# Designing a minibinder for UPF0301 protein CK539_03695

The target is UPF0301 protein CK539_03695 from Bacteroidota, possibly just one domain of it.

Target sequence: MFAKNKLKPLPGRLLVAEPYLHDSHFKRAVVLLVEHNEKGSVGFILNKPLEFNVADAINNFPAFDSKACYGGPVHGDQLYFVHTLGTKIKDSIPIGNGLFWLGNFEEVKLLILANLIDSSQIIFFVGYAGWEVGQLEKEILEKSWFVSNSDHALIFKTDSSAMWTETVKKMGKSFAQMVNFPKDPSMN

Starting binder: RFAIVSIFEDDDDILMVFVVKDDDGRLETYAFETDDRDEAEAARELEGDYEALREFVRELERRHR

Backbone model:
């Protein structure tokens, strides 16, 4: 069933919320994991775009038609980013699968000014989702989260409204069948 | 400066996420759960009105504390 997917949580992989998760921040969420170590875990919700352009939130930011996403409830006064620009952005942290997070923000601005970046290569987030040491593993064992590999089309080119469903479909037919079950099995 | 609201609905659950940048350049995010669709619509109708949205957030903070 769902447990047949035995991927471990690692940076660059996705956390897929089980369909009945009660926490409003994470209901039907797809989370990109960027950090998983002895201090805990950090991820960004991919499918909650906010109604503001990232250029409006940042002083002296060049024109760039991209909405920021609600990355999670922790440190909502901070802006983060995930990208595929690699060594073009100094101090970027690799998270696998050609993905990086953070890096020298002034270089991001310069690349945007030079038209060397488009919105399919970078996503900005306000806040993040965090787990204390051991907590993510516990939640995976309890089947609150399922782990999936990521791909760039899913992350950068999939509509937020479709992302959870598309991710679940890629995990296998039996997984997809379970998410289509009625919320109340007594409904006929 | 700006204040915006983003509304995320799934089944009966509504999450209202407010992002505010004040005159000092500070960015702040506030998140509130509600099951009251009229409350979410009221917030949505205030989009673009910084003072009204700030007051809406202050009222929500008082009620959720």
């Amino acid at each position: 069933m769902f447990a047949k997917n035995k991927l471990k949580p690692l940076p660059g992989r996705l956390l897929v919320a089980e369909p009945y998760l009660h926490d409003s921040h994470f209901k039907r969420a797809v989370v990109l994991l960027v950090e998983h170590n002895e201090k805990g875990s950090v991820g960004f919700i991919l499918n909650k775009p906010l109604e503001f352009n990232v250029a409006d939130a940042i002083n002296n930011f060049p024109a760039f038609d991209s909405k920021a996403c609600y990355g999670g409830p922790v440190h909502g006064d901070q802006l983060y980013f995930v990208h595929t620009l690699g060594t073009k952005i100094k101090d970027s942290i690799p998270i696998g699968n050609g993905l990086f997070w953070l890096g020298n923000f002034e270089e991001v601005k310069l690349l945007i000014l030079a038209n060397l970046i488009d919105s399919s290569q970078i996503i900005f987030f306000v806040g993040y989702a965090g787990w204390e040491v051991g907590q993510l593993e516990k939640e995976i064992l309890e089947k609150s989260w399922f782990v999936s590999n990521s791909d760039h089309a899913l992350i950068f080119k999939t509509d937020s409204s479709a992302m959870w469903t598309e991710t679940v479909k890629k995990m296998g037919k039996s997984f997809a069948q379970m998410v289509n079950f009625p919320k109340d099995p007594s409904m006929n | 400066r700006f204040a915006i609201v983003s509304i995320f609905e799934d089944d009966d659950d509504i999450l209202m996420v407010f992002v505010v940048k004040d005159d000092d350049g500070r960015l702040e995010t506030y998140a509130f759960e509600t099951d009251d669709r009229d409350e979410a619509e009221a917030a949505r109708e205030l989009e673009g009105d910084y003072e009204a949205l700030r007051e809406f957030v202050r009222e929500l903070e008082r009620r959720h504390r």

All structures and binding effects described here are predicted by computation, not measured in a laboratory.

## The binder's strands and the target's L50, F52 and Y70

The first mutant swaps V to M at position 17, E to N at position 28 and E to V at position 33. By the model, it is far less likely to bind than the starting design, our initial reference. In the reference, binder V17 on the second strand packs against target L50 and Y70, while on the third strand E28 grazes target G76 and E33 lies against target S24. The mutant has no reliable pose, so its contacts cannot be read, but a longer methionine may fit poorly in valine's space.

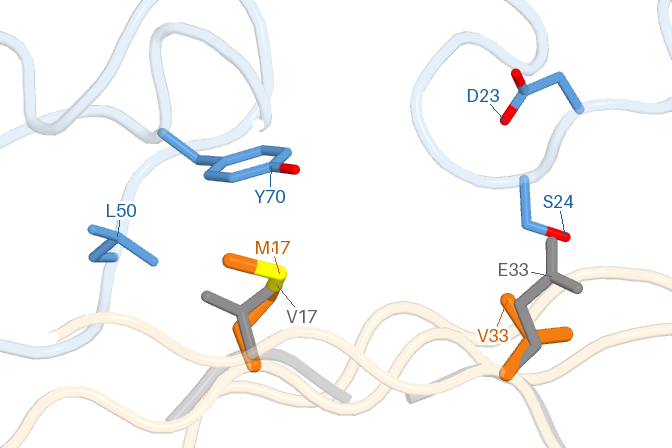
V to M at position 17 and E to V at position 33 near target D23, S24, L50 and Y70, with old side chains gray, new ones orange and target residues blue. Each close-up shows one of several predicted models, with close polar atoms joined by dashes; only those that persist from model to model count as bonds in the text.

Next come F to W at position 2, L to Y at position 15 and E to L at position 33. The modelled interface deteriorates sharply. Binder F2, on the first strand, normally rests on target F52, D56 and A57, and L15, on the second, meets target S24, H25 and Y70. Larger rings could crowd either site, though no dependable pose emerges to show it.

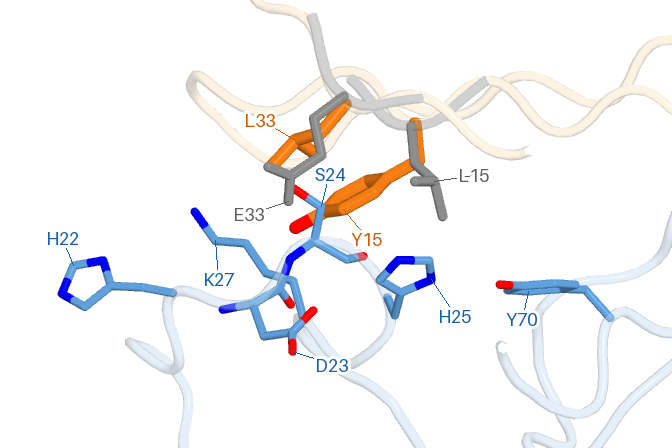
L to Y at position 15 and E to L at position 33 near target S24, H25 and Y70, with the mutant overlaid on the reference pose.

Combining F to Y at position 2, F to E at position 8 and V to I at position 17 is predicted to weaken binding greatly. Binder Y2 and I17 keep their predecessors' partners. On the first strand, however, F8 covers target K48, P49 and L50, whereas E8 reaches only K48, forming a salt bridge. Binder S6 also loses its hydrogen bond to the backbone of target E51. A charge pair seems a poor exchange for broad nonpolar packing.

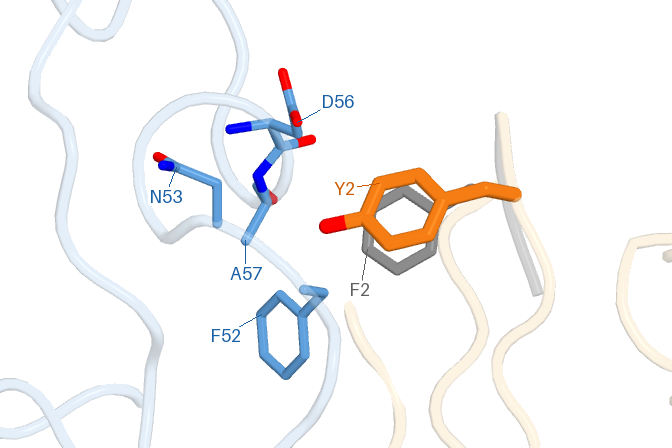
F to Y at position 2 beside target F52, D56 and A57.

With V to A at position 19, K to R at position 21 and E to H at position 33, the modelled interface is about as good as before, and the reference stays. On the binder's second strand, A19 keeps target F52 but loses L50. R21 retains lysine's contacts with target A57 and N59 and adds hydrogen bonds to the D56 and A57 backbone. H33 removes a negative charge near target D23. Gains and losses may cancel, or all may be minor.

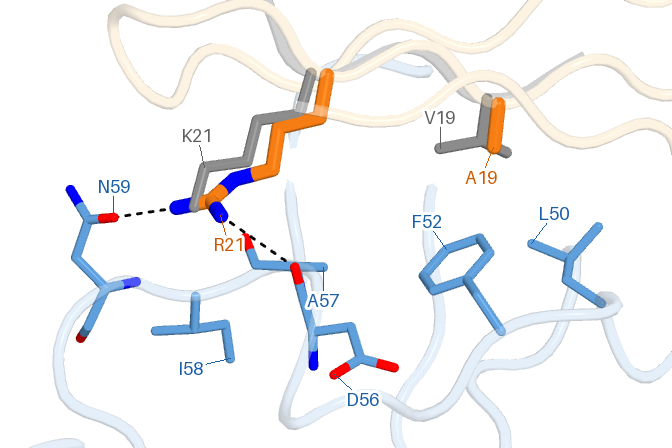
K to R at position 21 and V to A at position 19 near target L50, F52, D56, A57 and N59.

Swapping F to M at position 8 and D to S at position 10 makes the binder much less likely to bind, by the model. Binder M8 touches target K48 but misses P49 and L50, and S10 hardly reaches target K27, against which D10 packs. Methionine is hydrophobic, so this hints that the flat ring's shape matters too, although position 10 may share the blame.

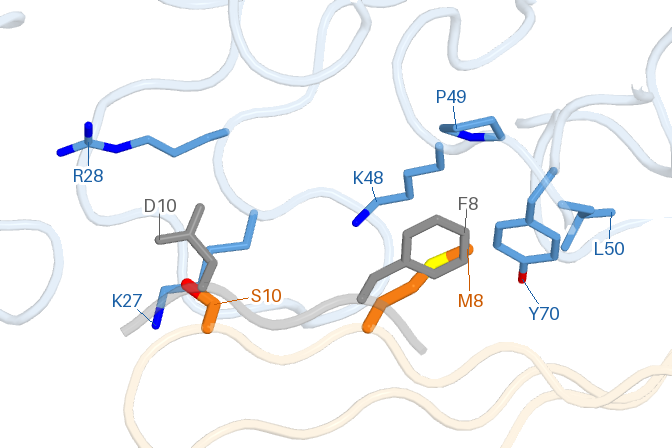
F to M at position 8 and D to S at position 10 near target K27, K48, P49 and L50.

The pair M to Y at position 16 and V to I at position 17 is predicted to weaken binding. Binder position 16 makes no lasting target contact with either side chain, and I17 still meets target L50 and Y70. Binder V19 loses target L50, while D11 gains a hydrogen bond to the backbone of target D184 but approaches its like charge. These shifts offer no clear explanation.

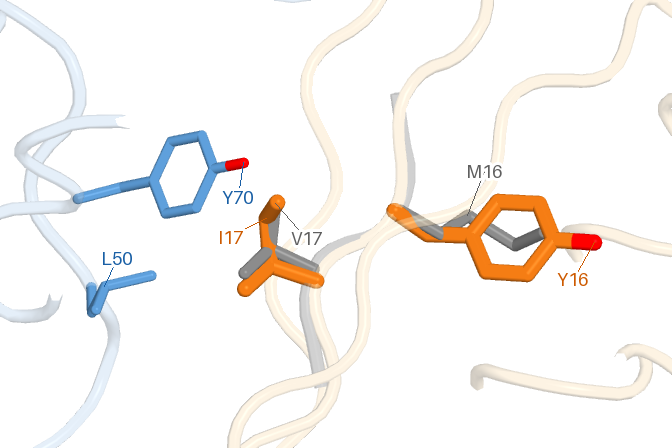
V to I at position 17 and M to Y at position 16, with target L50 and Y70.

When L to N at position 15 joins L to Y at position 27, the modelled interface deteriorates severely. No trustworthy pose remains. Polar asparagine probably cannot reproduce binder L15's packing on target H25 and Y70. Binder L27, on the third strand, only brushes target A57 and D77, and the effect of a ring there cannot be separated out.

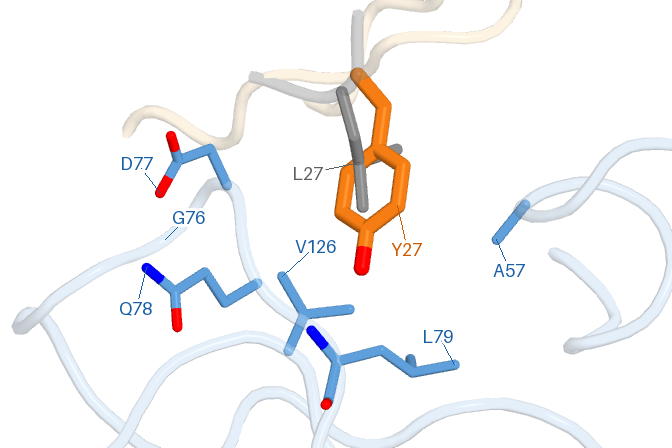
L to Y at position 27 near target A57, D77 and V126.

## The contacts around target E51, S24 and K27

This mutant carries I to K at position 4, S to F at position 6 and E to R at position 47. It is less likely to bind, by the model. On the binder's first strand, K4 keeps target F52 but loses E51, forming no salt bridge with it. F6 spreads over target L50, E51 and F52 but cannot supply serine's hydrogen bond to the E51 backbone, which may be the real cost. Binder loop position 47 has no steady target contact either way.

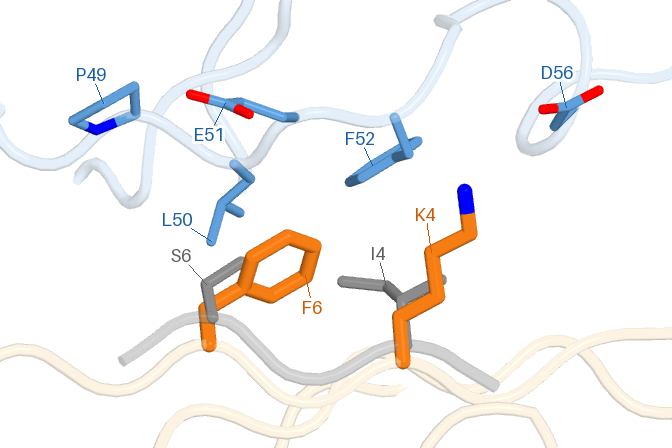
S to F at position 6 and I to K at position 4 along target L50, E51 and F52.

Swapping I to V at position 4 and E to S at position 33 is predicted to strengthen binding, and this mutant becomes the reference. Binder V4 keeps target F52 while losing E51. S33 only skims target S24, but it removes the acid beside target D23. Nearby, binder D13 trades its salt bridge with target K27 for packing on S24. Relief of repulsion is plausible, though incomplete as an explanation: the mutants with V, L or H at position 33 also lose that charge and, with their other swaps, gain nothing.

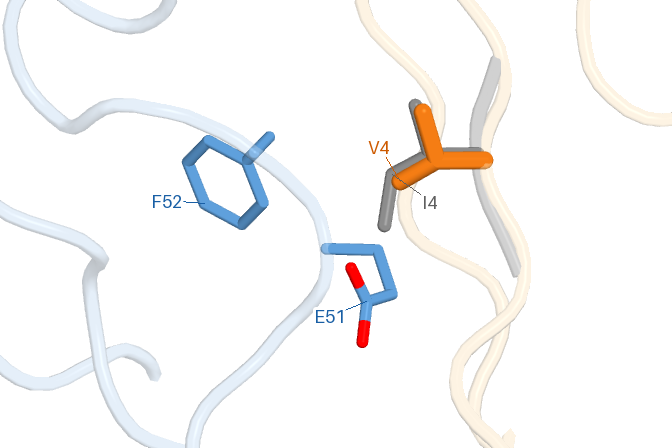
I to V at position 4 beside target E51 and F52.

D to T at position 11 with E to K at position 28 leaves predicted binding essentially unchanged, and neither swap is kept. Binder D11, in a loop, lies against target K183 in the current reference, whereas T11 merely grazes D184. Position 28 skims target G76 with either charge. Both positions appear peripheral.

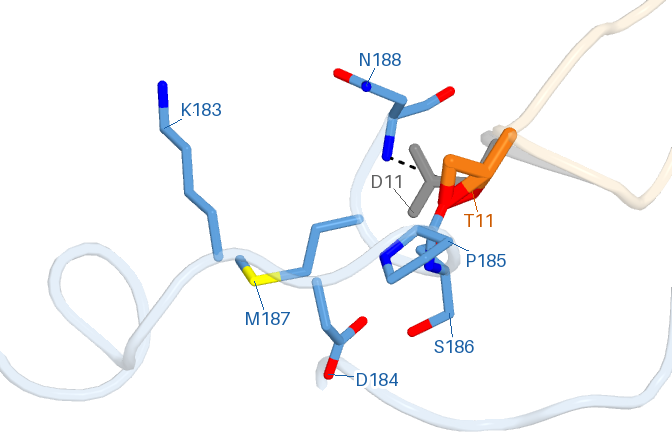
D to T at position 11 near target K183 and D184.

With S to T at position 6, V to A at position 19 and E to I at position 28, the modelled interface improves, and all three swaps enter the reference. Binder T6 preserves the hydrogen bond to the target E51 backbone and packs on E51 as well as L50. Threonine keeps serine's hydroxyl, adds a methyl group and suits a strand. Binder A19 holds only target F52, I28 meets target D77, and L27 gains F52. Binder D13 also regains its salt bridge with target K27. Since A19 appears earlier in a neutral mutant, T6 or I28 may matter more.

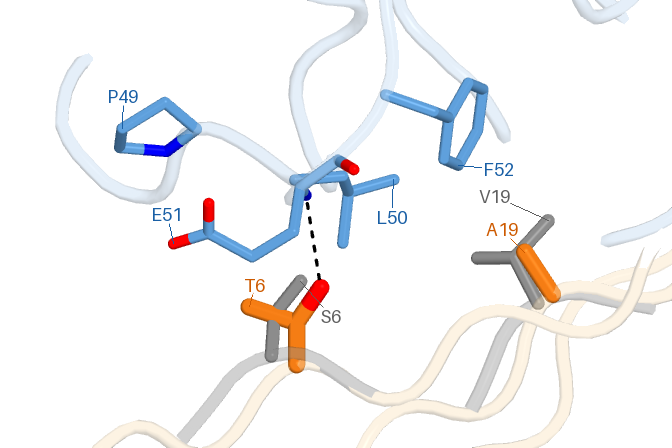
S to T at position 6 and V to A at position 19 near target L50, E51 and F52.

The swaps D to R at position 12 and D to G at position 13 make the binder less likely to bind, by the model. In the binder's loop, R12 escapes the repulsion between D12 and target D184, packs on target Y20 and K27, and hydrogen-bonds to the Y20 backbone. G13, however, loses the salt bridge to K27, although binder D10 forms one instead. Glycine may loosen the second strand, and arginine may sit uneasily beside a lysine.

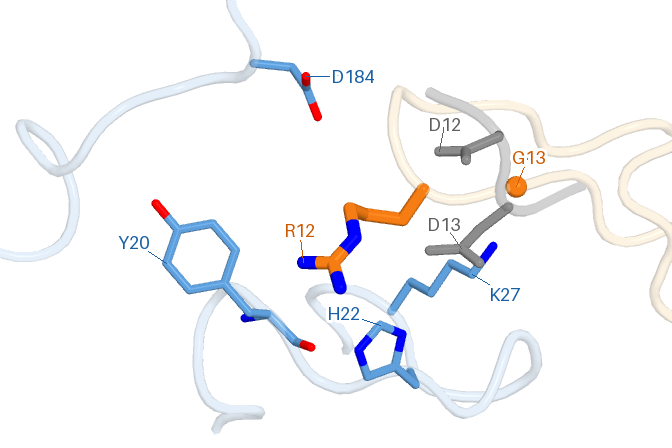
D to R at position 12 and D to G at position 13 near target Y20, K27 and D184, with the reference binder overlaid on the new pose.

## The middle of the sheet

Together, V to F at position 5, F to I at position 8 and L to I at position 27 are predicted to weaken binding drastically. The model cannot place this mutant with confidence. Binder V5 hardly contacts target E51, but F8 covers target K48, P49 and L50, and L27 now packs on target F52 and A57. Losing the F8 ring is a natural suspect, consistent with the glutamate and methionine mutants.

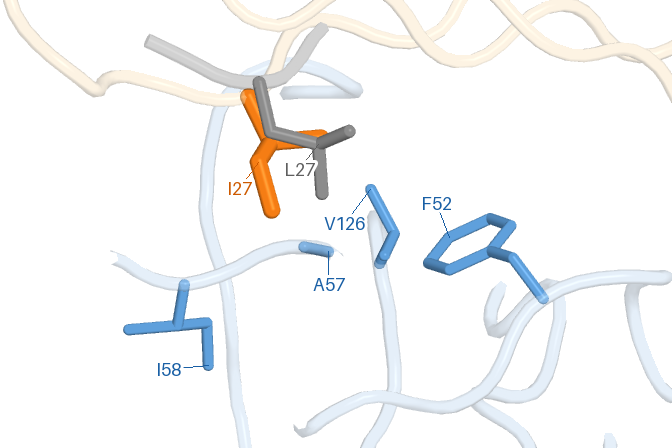
L to I at position 27 near target F52 and A57.

For V to H at position 5 with V to A at position 17, the modelled interface deteriorates badly. Again the pose is uncertain. Alanine may be too short to span target L50 and Y70 as binder V17 does, while histidine at position 5 could disturb the binder's own fold.

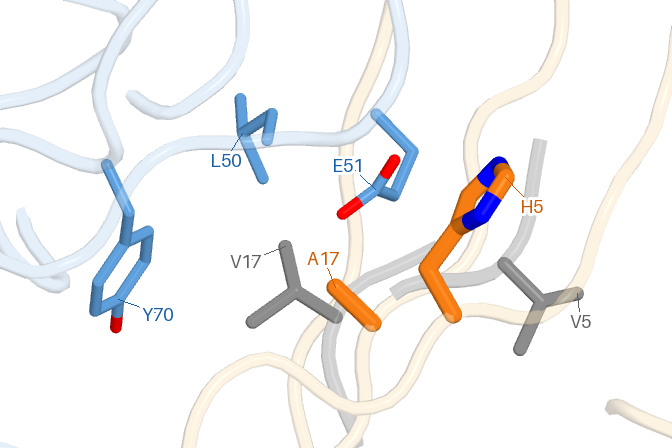
V to A at position 17 and V to H at position 5 near target L50, E51 and Y70.

A mutant with D to N at position 13, V to K at position 17 and A to V at position 19 is far less likely to bind, by the model. It yields no credible pose. Binder N13 lacks the charge that pairs with target K27, and K17 would put a charge against target L50 and Y70. Valine at position 19, beside target F52, is present in earlier references, so it is the least likely cause.

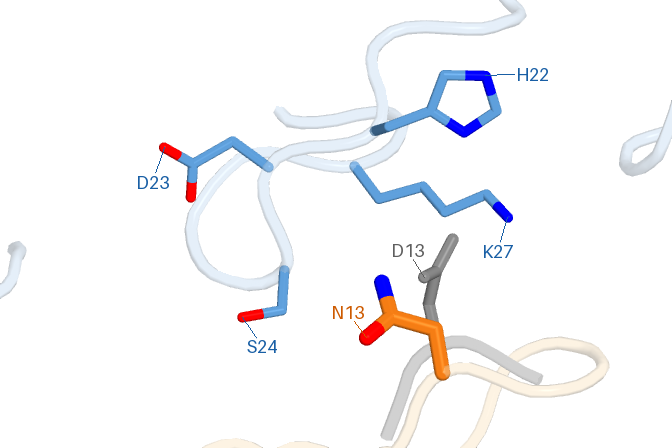
D to N at position 13 near target H22, D23, S24 and K27.

F to N at position 8 plus A to G at position 19 is predicted to weaken binding substantially. With no reliable pose, chemistry is the only guide. Small, polar asparagine is unlikely to cover target P49 and L50, and glycine removes the methyl group that touches target F52 while making the strand more flexible.

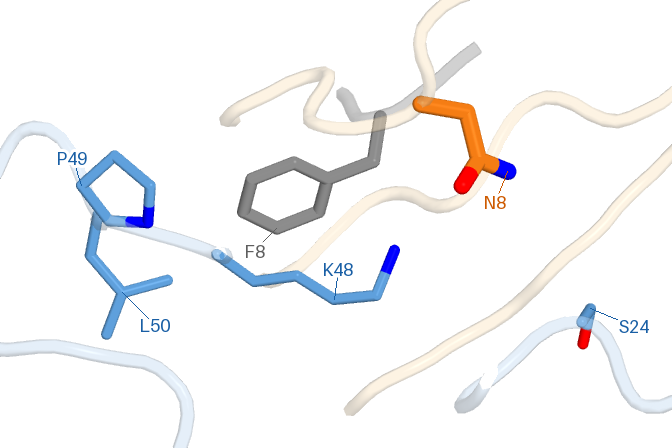
F to N at position 8 near target K48, P49 and L50.

## The third strand and target Y70

After V to L at position 20 and T to V at position 29, the modelled interface improves, and both swaps carry forward. Binder V29 gives up threonine's side-chain hydrogen bond to target G76 but keeps the bond between their backbones. It packs on target Y70 as well as V126, suggesting that a methyl suits these nonpolar neighbours better than a hydroxyl. Binder position 20 has no steady target contact before or after, though L20 could help through the fold.

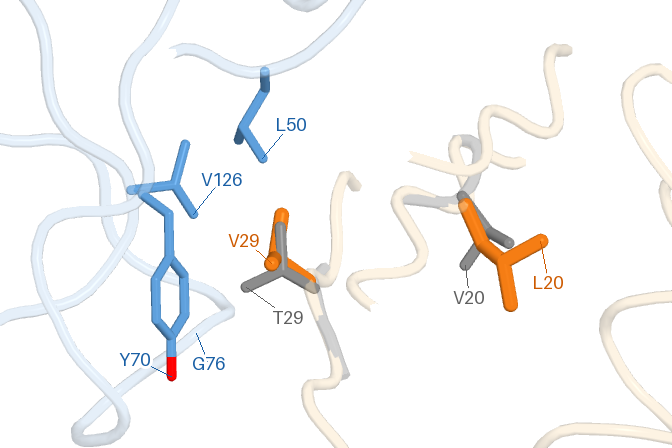
T to V at position 29 and V to L at position 20, with target Y70, G76 and V126.

A to P at position 31 with S to E at position 33 is predicted to weaken binding, so the reference stands. Binder P31 adds target H25 and P73 to alanine's contact with Y70, but proline lacks a backbone NH and may distort the strand. E33 replaces serine's hydrogen bond to target S24 with one to H25 and brings negative charge back beside D23. Either drawback could outweigh the added packing.

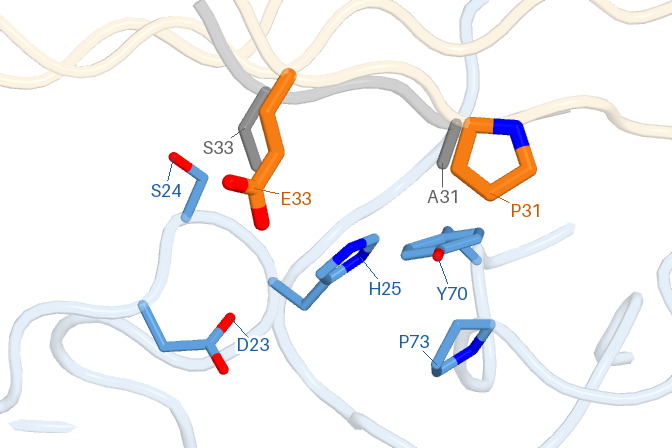
S to E at position 33 and A to P at position 31 near target D23, S24, H25, Y70 and P73.

## What this target wants from a binder

The best design carries V4, T6, A19, L20, I28, V29 and S33 in place of the starting residues. By the model, it is far more likely to bind than the starting design, and its interface is predicted with confidence.

Final binder: RFAVVTIFEDDDDILMVFALKDDDGRLIVYAFSTDDRDEAEAARELEGDYEALREFVRELERRHR

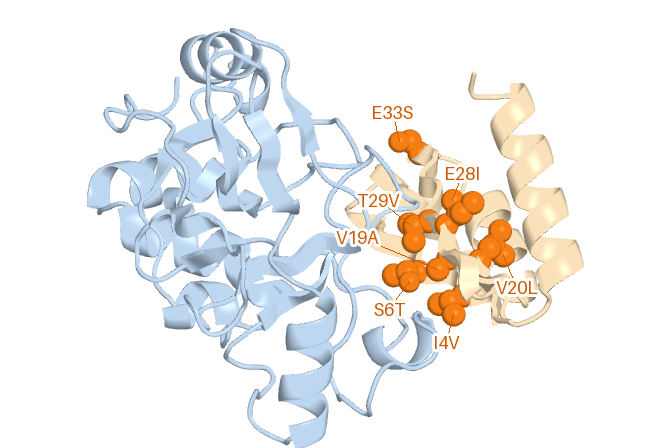
The final complex, with the target pale blue, the binder pale orange and side chains that differ from the start as orange spheres.

Every mutant combines swaps, so conclusions about single positions are inferences. The predictions favor a closely fitted nonpolar face on the binder's sheet: F8 over target K48, P49 and L50, V17 between target L50 and Y70, and L15 against target S24, H25 and Y70. Every mutant altering one of these three fares worse. Binder F2, V4, A19 and L27 surround target F52, while V29 and A31 meet target Y70.

Around that face, the predictions favor a small hydroxyl side chain at binder position 6 for the target E51 backbone, aspartate at position 13 for target K27, lysine or arginine at position 21 for target N59, and a small, uncharged serine at position 33 for target S24. They argue against losing the F8 ring, resizing or charging V17, placing an acid near target D23, and putting glycine or proline into the contacting strands.